The target is a glycine cleavage system H protein from Pseudomonadota: MNIPENLQYTAEHLWVRPDENGHWLAGITDHAQDLLGDIVYVEAPKPGTRLSAGQPCGLVESVKTGSDLHAPLDGTVTAINEALQITPEEINDRPYDAWIFSFEPEHAPTGLLSAAEYRALLG

The starting design was a 65-residue minibinder: SEEERRRRERAEFKERAKIRLRNEIKYVARKYKKGDLNFDEAIEVLRMLMARLLRVIEEFERRNQ

Backbone model:
Amino acid sequence: MNIPENLQYTAEHLWVRPDENGHWLAGITDHAQDLLGDIVYVEAPKPGTRLSAGQPCGLVESVKTGSDLHAPLDGTVTAINEALQITPEEINDRPYDAWIFSFEPEHAPTGLLSAAEYRALLG
Amino acid sequence: SEEERRRRERAEFKERAKIRLRNEIKYVARKYKKGDLNFDEAIEVLRMLMARLLRVIEEFERRNQ
């Protein structure tokens, strides 16, 4: 199971990291994509949408099932990864490169898990 | 206005439904071509995915009149 040390995580199986512009990228973990199976549809939150930490903000669907995306932090969505509308299977193949949306945190991020903490959560 | 919002939401839903359908068809076609699904399996997966999409459409119509 791949859990990169340079990312931060949520209990709802998202990873996040800052980019060079101060925006943050979000996607789902290798664990989450493995549980879901082959992904066929992604509904990212639209740019401009306000995020409330822990609240549903989008959807990922596999052949087997669907799962809500839960906002990792309070903030505002800045962009979506439009490539995932065409090739959502990139989430299965390269989950840590397949960012789903970017956002601007409202405050300094708190409550995120380190890789070690996320690994411990998985047991 | 509220009427403009409802029209926009419906248009956006229709676009998302088209994208979902395209991706589901692509998935089944790819798996069949690779040999991961045989003919009967491909047909059944398509039927299952289409049934799910129809439920999504019906739920949208129920919530939005």
């Amino acid at each position: 199971m791949n859990i990169p040390e340079n990312l931060q995580y949520t209990a709802e199986h998202l990873w996040v990291r800052p980019d060079e512009n101060g925006h943050w990228l979000a996607g789902i973990t290798d664990h989450a994509q493995d549980l879901l199976g082959d992904i066929v549809y992604v509904e990212a939150p639209k740019p401009g949408t306000r995020l409330s930490a822990g609240q549903p903000c989008g959807l990922v669907e596999s052949v087997k099932t669907g799962s809500d995306l839960h906002a990792p932090l309070d903030g505002t969505v800045t962009a979506i990864n439009e490539a995932l509308q065409i090739t959502p299977e990139e989430i299965n193949d390269r989950p840590y490169d397949a960012w789903i949306f970017s956002f601007e945190p409202e405050h300094a991020p708190t409550g995120l898990l380190s890789a070690a903490e996320y690994r411990a959560l998985l047991g | 206005s509220e009427e403009e919002r409802r029209r926009r939401e419906r248009a956006e839903f229709k676009e998302r439904a088209k994208i979902r359908l395209r991706n589901e068809i692509k998935y089944v076609a790819r798996k069949y071509k690779k040999g991961d699904l045989n003919f009967d399996e491909a047909i059944e997966v398509l039927r299952m995915l289409m049934a799910r999409l129809l439920r999504v459409i019906e739920e949208f119509e129920r919530r939005n009149q």

The site centred on target strands carrying V40, Y41, E43 and E61, flanked by loop residues D38 and V63 and a helical stretch from Q85 to E89. The binder's first helix lay across it. Binder residues R16, R20, R30 and K31 formed salt bridges with target E43, E61, E89 and D38 respectively, while binder I19, N23, E24 and Y27 packed against the surface. From the second helix, M48 touched target V63, and R52 reached target E61 and S62.

Every structure here, like every gain, loss or lack of change in binding, is a computational estimate rather than a measurement. Each trial made substitutions in the best binder so far, called the parent sequence.

## Trial 1: position 19

The first substitution was I19→S, and predicted affinity worsened sharply. The isoleucine, on the first helix, had rested against target Q85. With serine, the binder could not be placed reliably on the target. Serine is small and polar, so it probably could not supply the same packing surface.

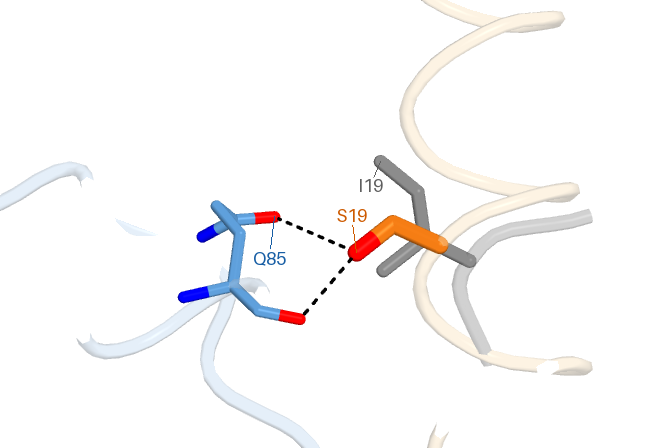
I19→S beside target Q85, with the old side chain in gray, the new one in orange and the target residue in blue. The close-ups each come from a single predicted structure, whose polar contacts are dashed; some don't hold up in repeat predictions, and the text doesn't count them.

## Trial 2: position 20

In a word, the prediction for R20→M was worse, and by a wide margin. Arginine had lain against target Y41 while forming a salt bridge with target E61. Methionine offers a long, flexible chain but no charge. The variant had no dependable binding pose, plausibly because it could not pair with the glutamate.

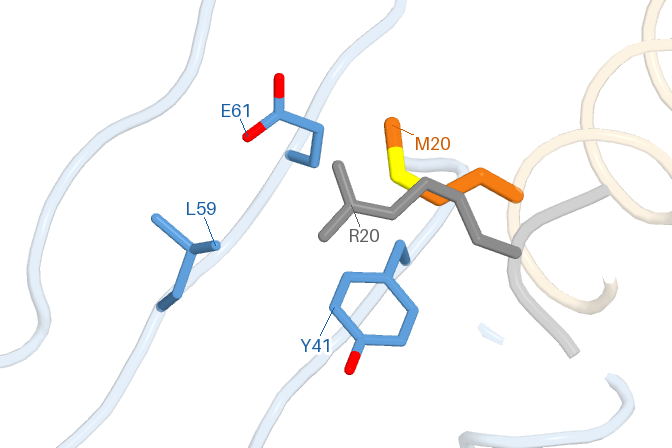
R20→M with target Y41, L59 and E61.

## Trial 3: positions 18 and 39

The K18→E/F39→L substitutions enhanced predicted affinity. Neither position 18 on the first helix nor position 39 on the second made a lasting contact with the target, before or after. The contacts therefore do not explain the gain, and neither change can be credited alone. This design became the parent sequence.

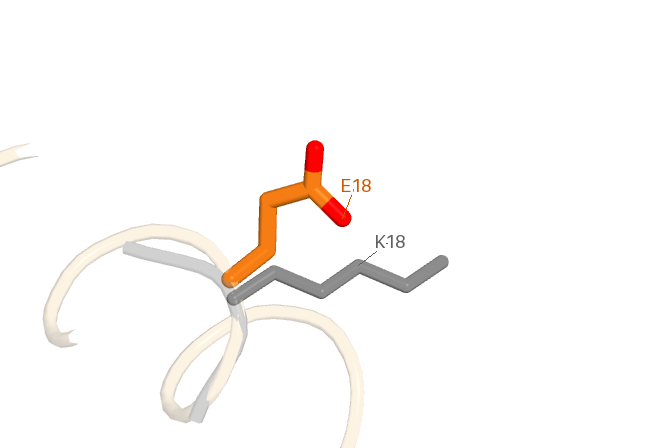
K18→E, with no target residue near enough to be drawn.

## Trial 4: position 27

With Y27→F, modelled binding became much worse. Phenylalanine still packed against target D38, V40 and V63 from the first helix, but it lacks the hydroxyl through which tyrosine could hydrogen-bond to that aspartate. Binder N23 also lost its hydrogen bond to the backbone of target V40. The result suggests that filling the space was not enough without the polar contacts.

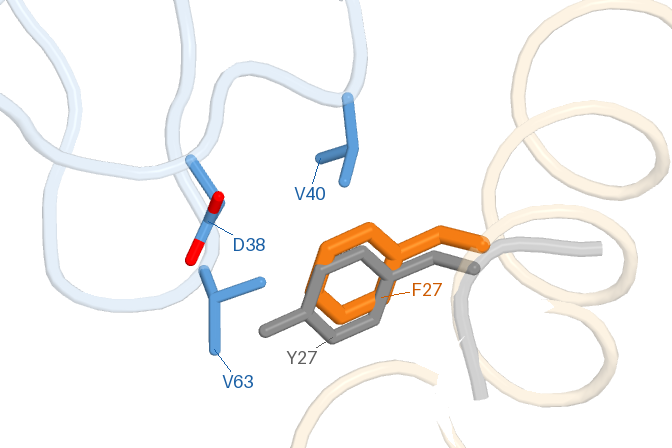
Y27→F with target D38, V40 and V63.

## Trial 5: positions 20 and 36

Next came R20→M/D36→E, and predicted affinity fell steeply. Binder D36 sat in a loop without a steady target contact, and glutamate preserved its charge. Methionine again removed the charge that had paired with target E61, and no convincing complex emerged. R20→M had done as much alone, so this says little about position 36.

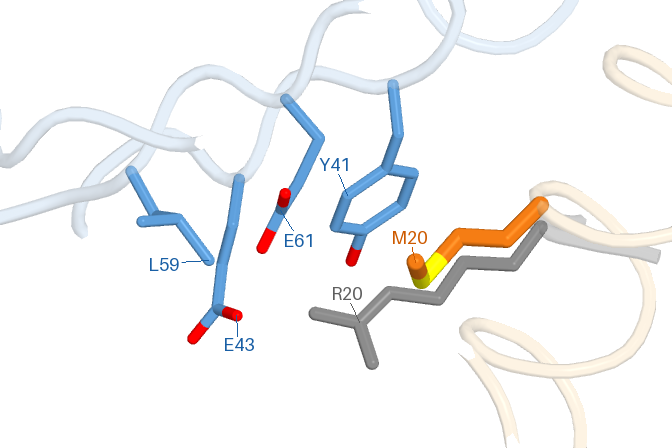
R20→M among target Y41, E43, L59 and E61.

## Trial 6: position 52

The computed verdict on R52→V was far worse. In this parent sequence, the second-helix arginine hydrogen-bonded to the backbone of target S62, though its initial salt bridge to target E61 was absent. Valine's side chain is short, cannot donate a hydrogen bond and is less suited to a helix. Any of these might explain why the binder no longer settled on the site.

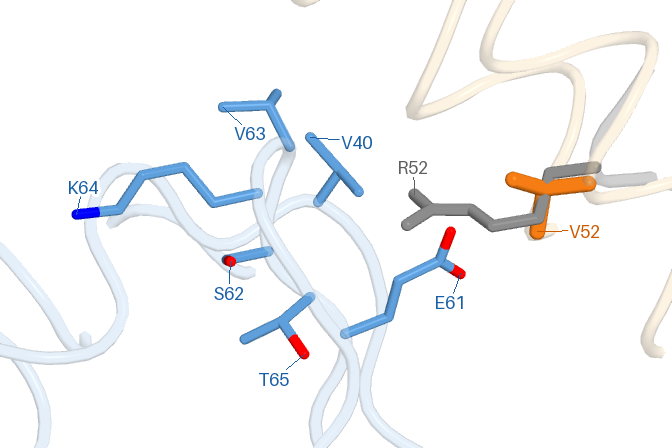
R52→V near target V40 and the stretch from E61 to T65.

## Trial 7: positions 20 and 21

The R20→M/L21→A pair greatly reduced predicted affinity. Binder L21 had no persistent target contact, whereas its neighbour R20 had engaged target Y41 and E61. The variant's placement was too uncertain to read new contacts from. Trimming the adjacent leucine evidently did not make up for losing the arginine.

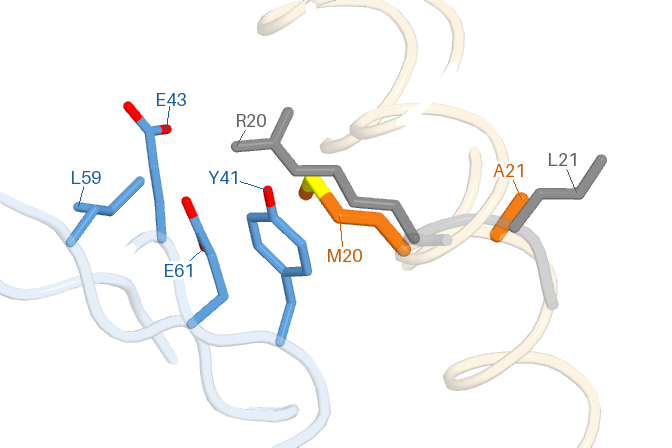
R20→M/L21→A with target Y41, E43, L59 and E61.

## Trial 8: positions 20 and 27

For R20→M/Y27→W, expected binding deteriorated severely. The changes removed the side chains behind the salt bridge to target E61 and the hydrogen bond to target D38, and no reliable pose remained. Tryptophan's larger ring may have fitted poorly, but it cannot be judged separately from a substitution that was already so damaging.

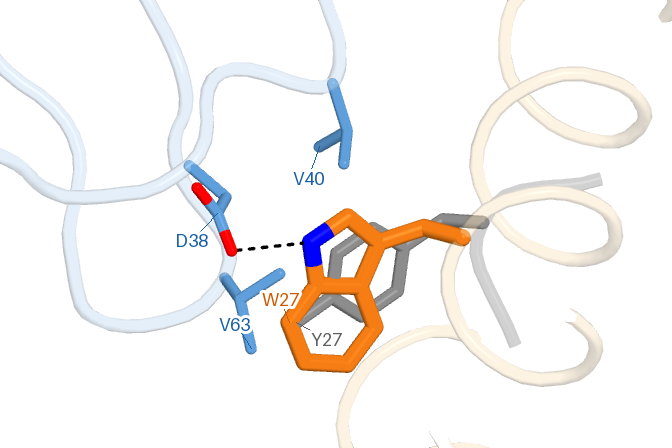
Y27→W with target D38, V40 and V63.

## Trial 9: position 52

This trial introduced R52→F, and predicted affinity dropped heavily. Arginine had reached the backbone of target S62; with phenylalanine, the binder had no well-defined position. A large hydrophobic side chain thus failed as the small one had, which points to arginine's hydrogen bonding or charge mattering more than bulk.

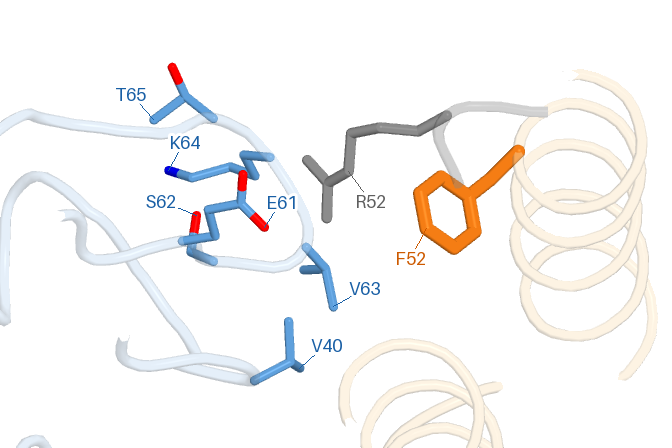
R52→F near target V40 and the stretch from E61 to T65.

## Trial 10: positions 16 and 26

Summed up in a word, the prediction for R16→K/K26→R was better. Both first-helix positions stayed positive. Lysine at 16 preserved the packing and salt bridge with target E43. Position 26 exchanged a hydrogen bond to the backbone of target I86 for a salt bridge with target E89, and binder R30 regained its own bridge to that glutamate. Better charge pairing there may have helped, although neither substitution was tested alone. Both entered the parent sequence.

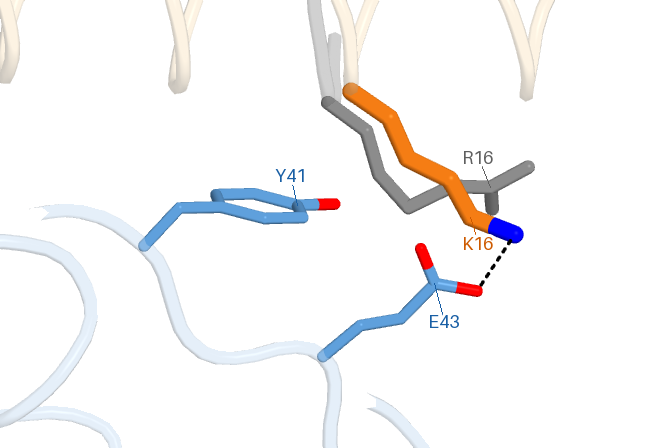
R16→K beside target Y41 and E43.

## Trial 11: positions 16 and 23

The K16→Y/N23→H substitutions sharply reduced modelled affinity. Lysine had paired with target E43, while asparagine had hydrogen-bonded to the backbone of target V40 and Q85 and rested on target P88. No trustworthy arrangement replaced this. Tyrosine lacks the charge, and histidine may be too bulky for the precise geometry of backbone hydrogen bonds, so either could have been responsible.

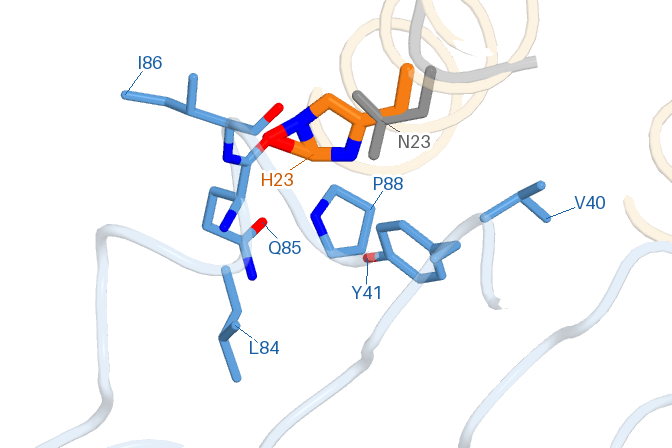
N23→H among target V40, Y41, L84, Q85, I86 and P88.

## Trial 12: position 24

With E24→Y, predicted binding improved. The first-helix glutamate had packed on target V40 but held its negative charge close to target E61. Tyrosine kept the valine contact and both packed against and hydrogen-bonded to target E61. Binder R52 also gained packing and a salt bridge with that residue, plus a hydrogen bond to the backbone of target V63. Replacing a repelling charge with a hydrogen-bond donor probably benefited the whole cluster, and Y24 joined the parent sequence.

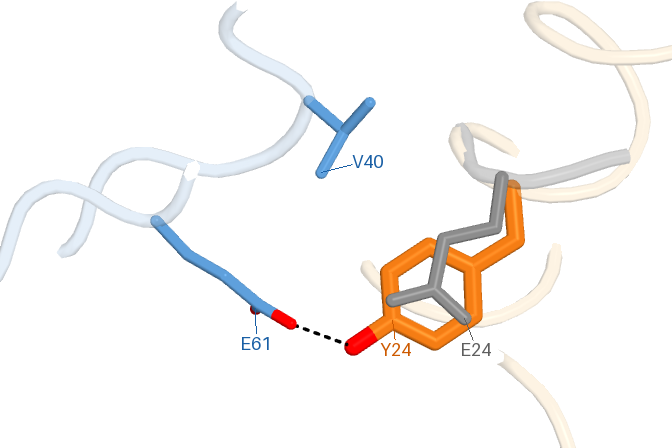
E24→Y with target V40 and E61.

## Trial 13: position 27

Y27→V followed, and computed affinity worsened greatly. Valine still touched target D38 and V40, but lost the hydrogen bond to the aspartate and the packing against target V63. It was apparently too short, as well as nonpolar. New packing between binder N23 and target V40 did not compensate.

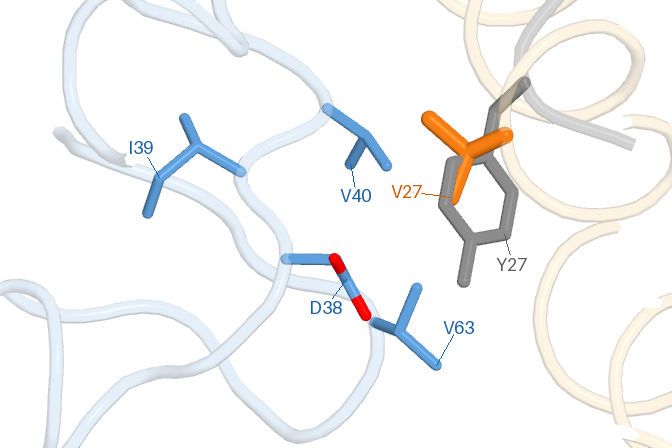
Y27→V with target D38, I39, V40 and V63.

## Trial 14: position 27

The one-word prediction for Y27→M was worse. Methionine reached target V40 and V63 but gave up both packing and hydrogen bonding with target D38, against which binder K31 now packed. A flexible hydrophobic chain seemed able to cover the valines while leaving the polar part of tyrosine's job undone.

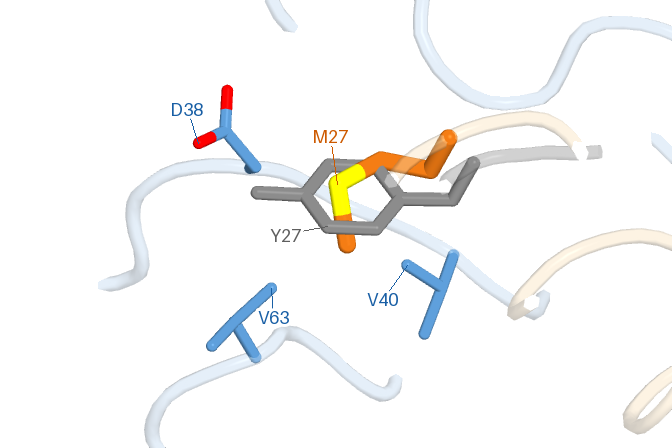
Y27→M with target D38, V40 and V63.

## Trial 15: positions 16 and 25

The K16→R/I25→F pair was roughly neutral for predicted affinity. Arginine packed and paired with target E43 just as lysine had, and position 25, also on the first helix, made no steady target contact in either form. Either positive residue therefore appeared acceptable at 16. The parent sequence stayed as it was.

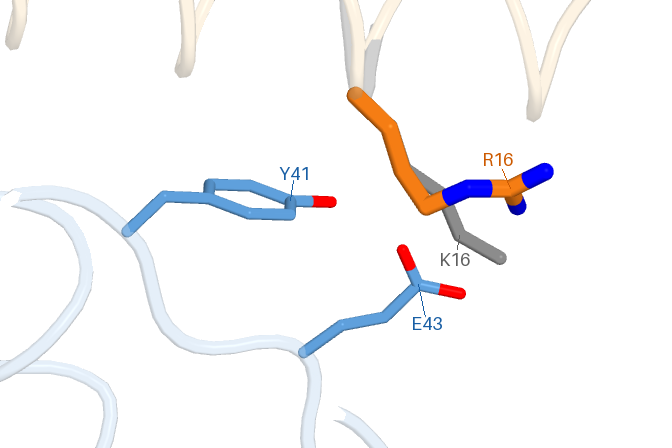
K16→R beside target Y41 and E43.

## Trial 16: positions 20 and 52

Under R20→V/R52→F, modelled binding became far weaker. Valine still touched target Y41, and phenylalanine packed on target Y41, L59 and E61. Gone, however, were the arginines' salt bridges to target E61 and the hydrogen bonds from position 52 to the backbone of target S62 and V63.

Other contacts shifted too. Binder Y24 lost its hold on target E61, and binder K16 moved its packing from target E43 to Y41. Binder V45 met target V63, and binder R55 formed a salt bridge with target E61. These additions apparently could not replace the original polar network.

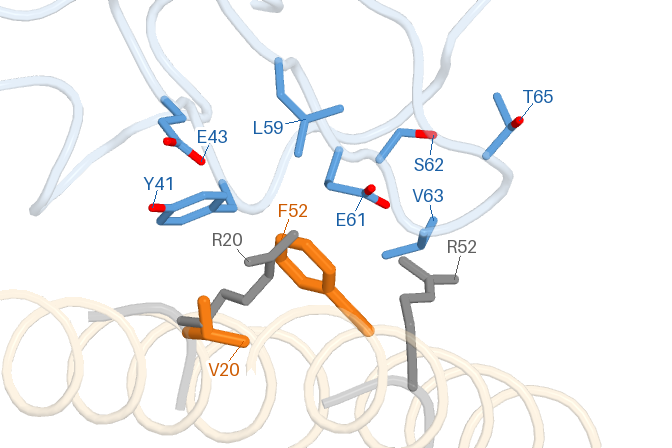
R20→V/R52→F with target residues including Y41, L59, E61, S62 and V63.

## Trial 17: positions 20 and 33

The substitutions here were R20→K/K33→R, and predicted affinity was about maintained. Unlike methionine or valine, lysine at 20 kept the salt bridge to target E61 along with the packing on target Y41, supporting the inference that charge mattered there. Position 33 had no stable target contact either way. Packing of binder I19 on target Q85 and of binder R52 on target E61 lapsed, and neither substitution was carried forward.

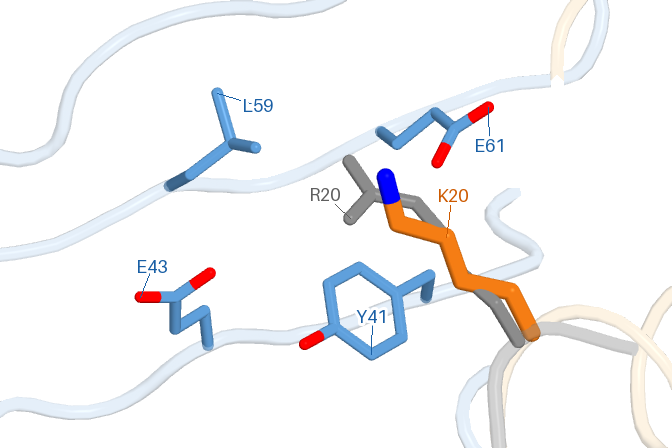
R20→K among target Y41, E43, L59 and E61.

## Trial 18: position 27

Put briefly, Y27→I was predicted to bind worse. Isoleucine retained only the packing on target V40, losing tyrosine's contacts with target D38 and V63. Binder K31 and V45 picked up packing on those residues respectively, perhaps softening the loss, but isoleucine could not supply the hydrogen bond.

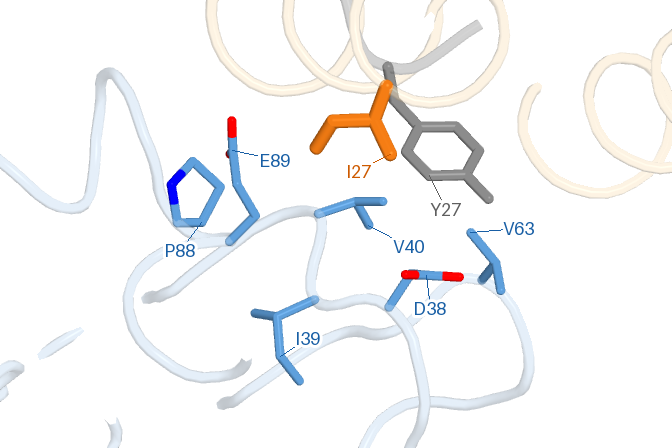
Y27→I with target residues including D38, I39, V40 and V63.

## The resulting design

The best design was the parent sequence established in trial 12. It carried R16→K/K18→E/E24→Y/K26→R/F39→L, had a confidently modelled interface and was predicted to bind far better than the starting design.

Its sequence was: SEEERRRRERAEFKEKAEIRLRNYIRYVARKYKKGDLNLDEAIEVLRMLMARLLRVIEEFERRNQ

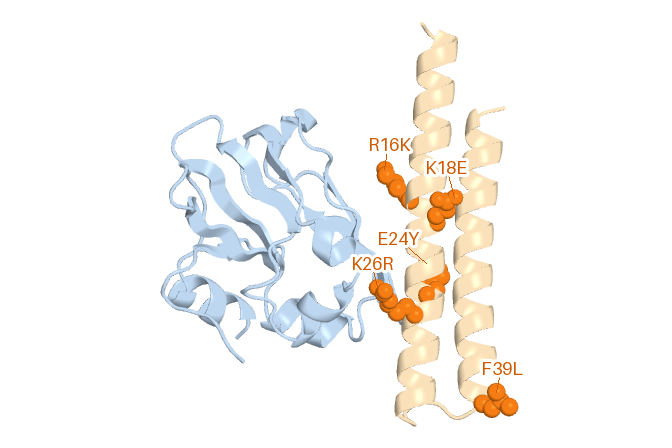
The whole final complex, with the target in pale blue, the binder in pale orange and side chains that differ from the start as orange spheres.

## What this target wants from a binder

The predictions favor side chains that pack on the target's exposed surface while also offering a charge or hydrogen bond to its acidic residues. Around target E61, that means arginine or lysine at binder position 20, tyrosine at 24, and arginine at 52, which also reaches the target backbone. At binder position 27 they favor tyrosine, which covered target V40 and V63 while hydrogen-bonding to target D38. No replacement tried there matched it.

Along the rest of the first helix, the models support isoleucine at 19 against target Y41 and Q85, and either lysine or arginine at 16 opposite target E43. Asparagine at 23 suits the target backbone, though it was never changed alone. Binder E12, R30 and K31 supplied outer salt bridges to target K46, E89 and D38, but went untested. Binder E18, R26 and L39 arrived in favorable pairs yet made no steady target contact in the final complex, so their individual value is uncertain.

The predictions argue against a negative charge at binder position 24, hydrophobic replacements at 20 or 52, a small polar residue at 19, and giving up the tyrosine hydroxyl at 27, even when the packing survives.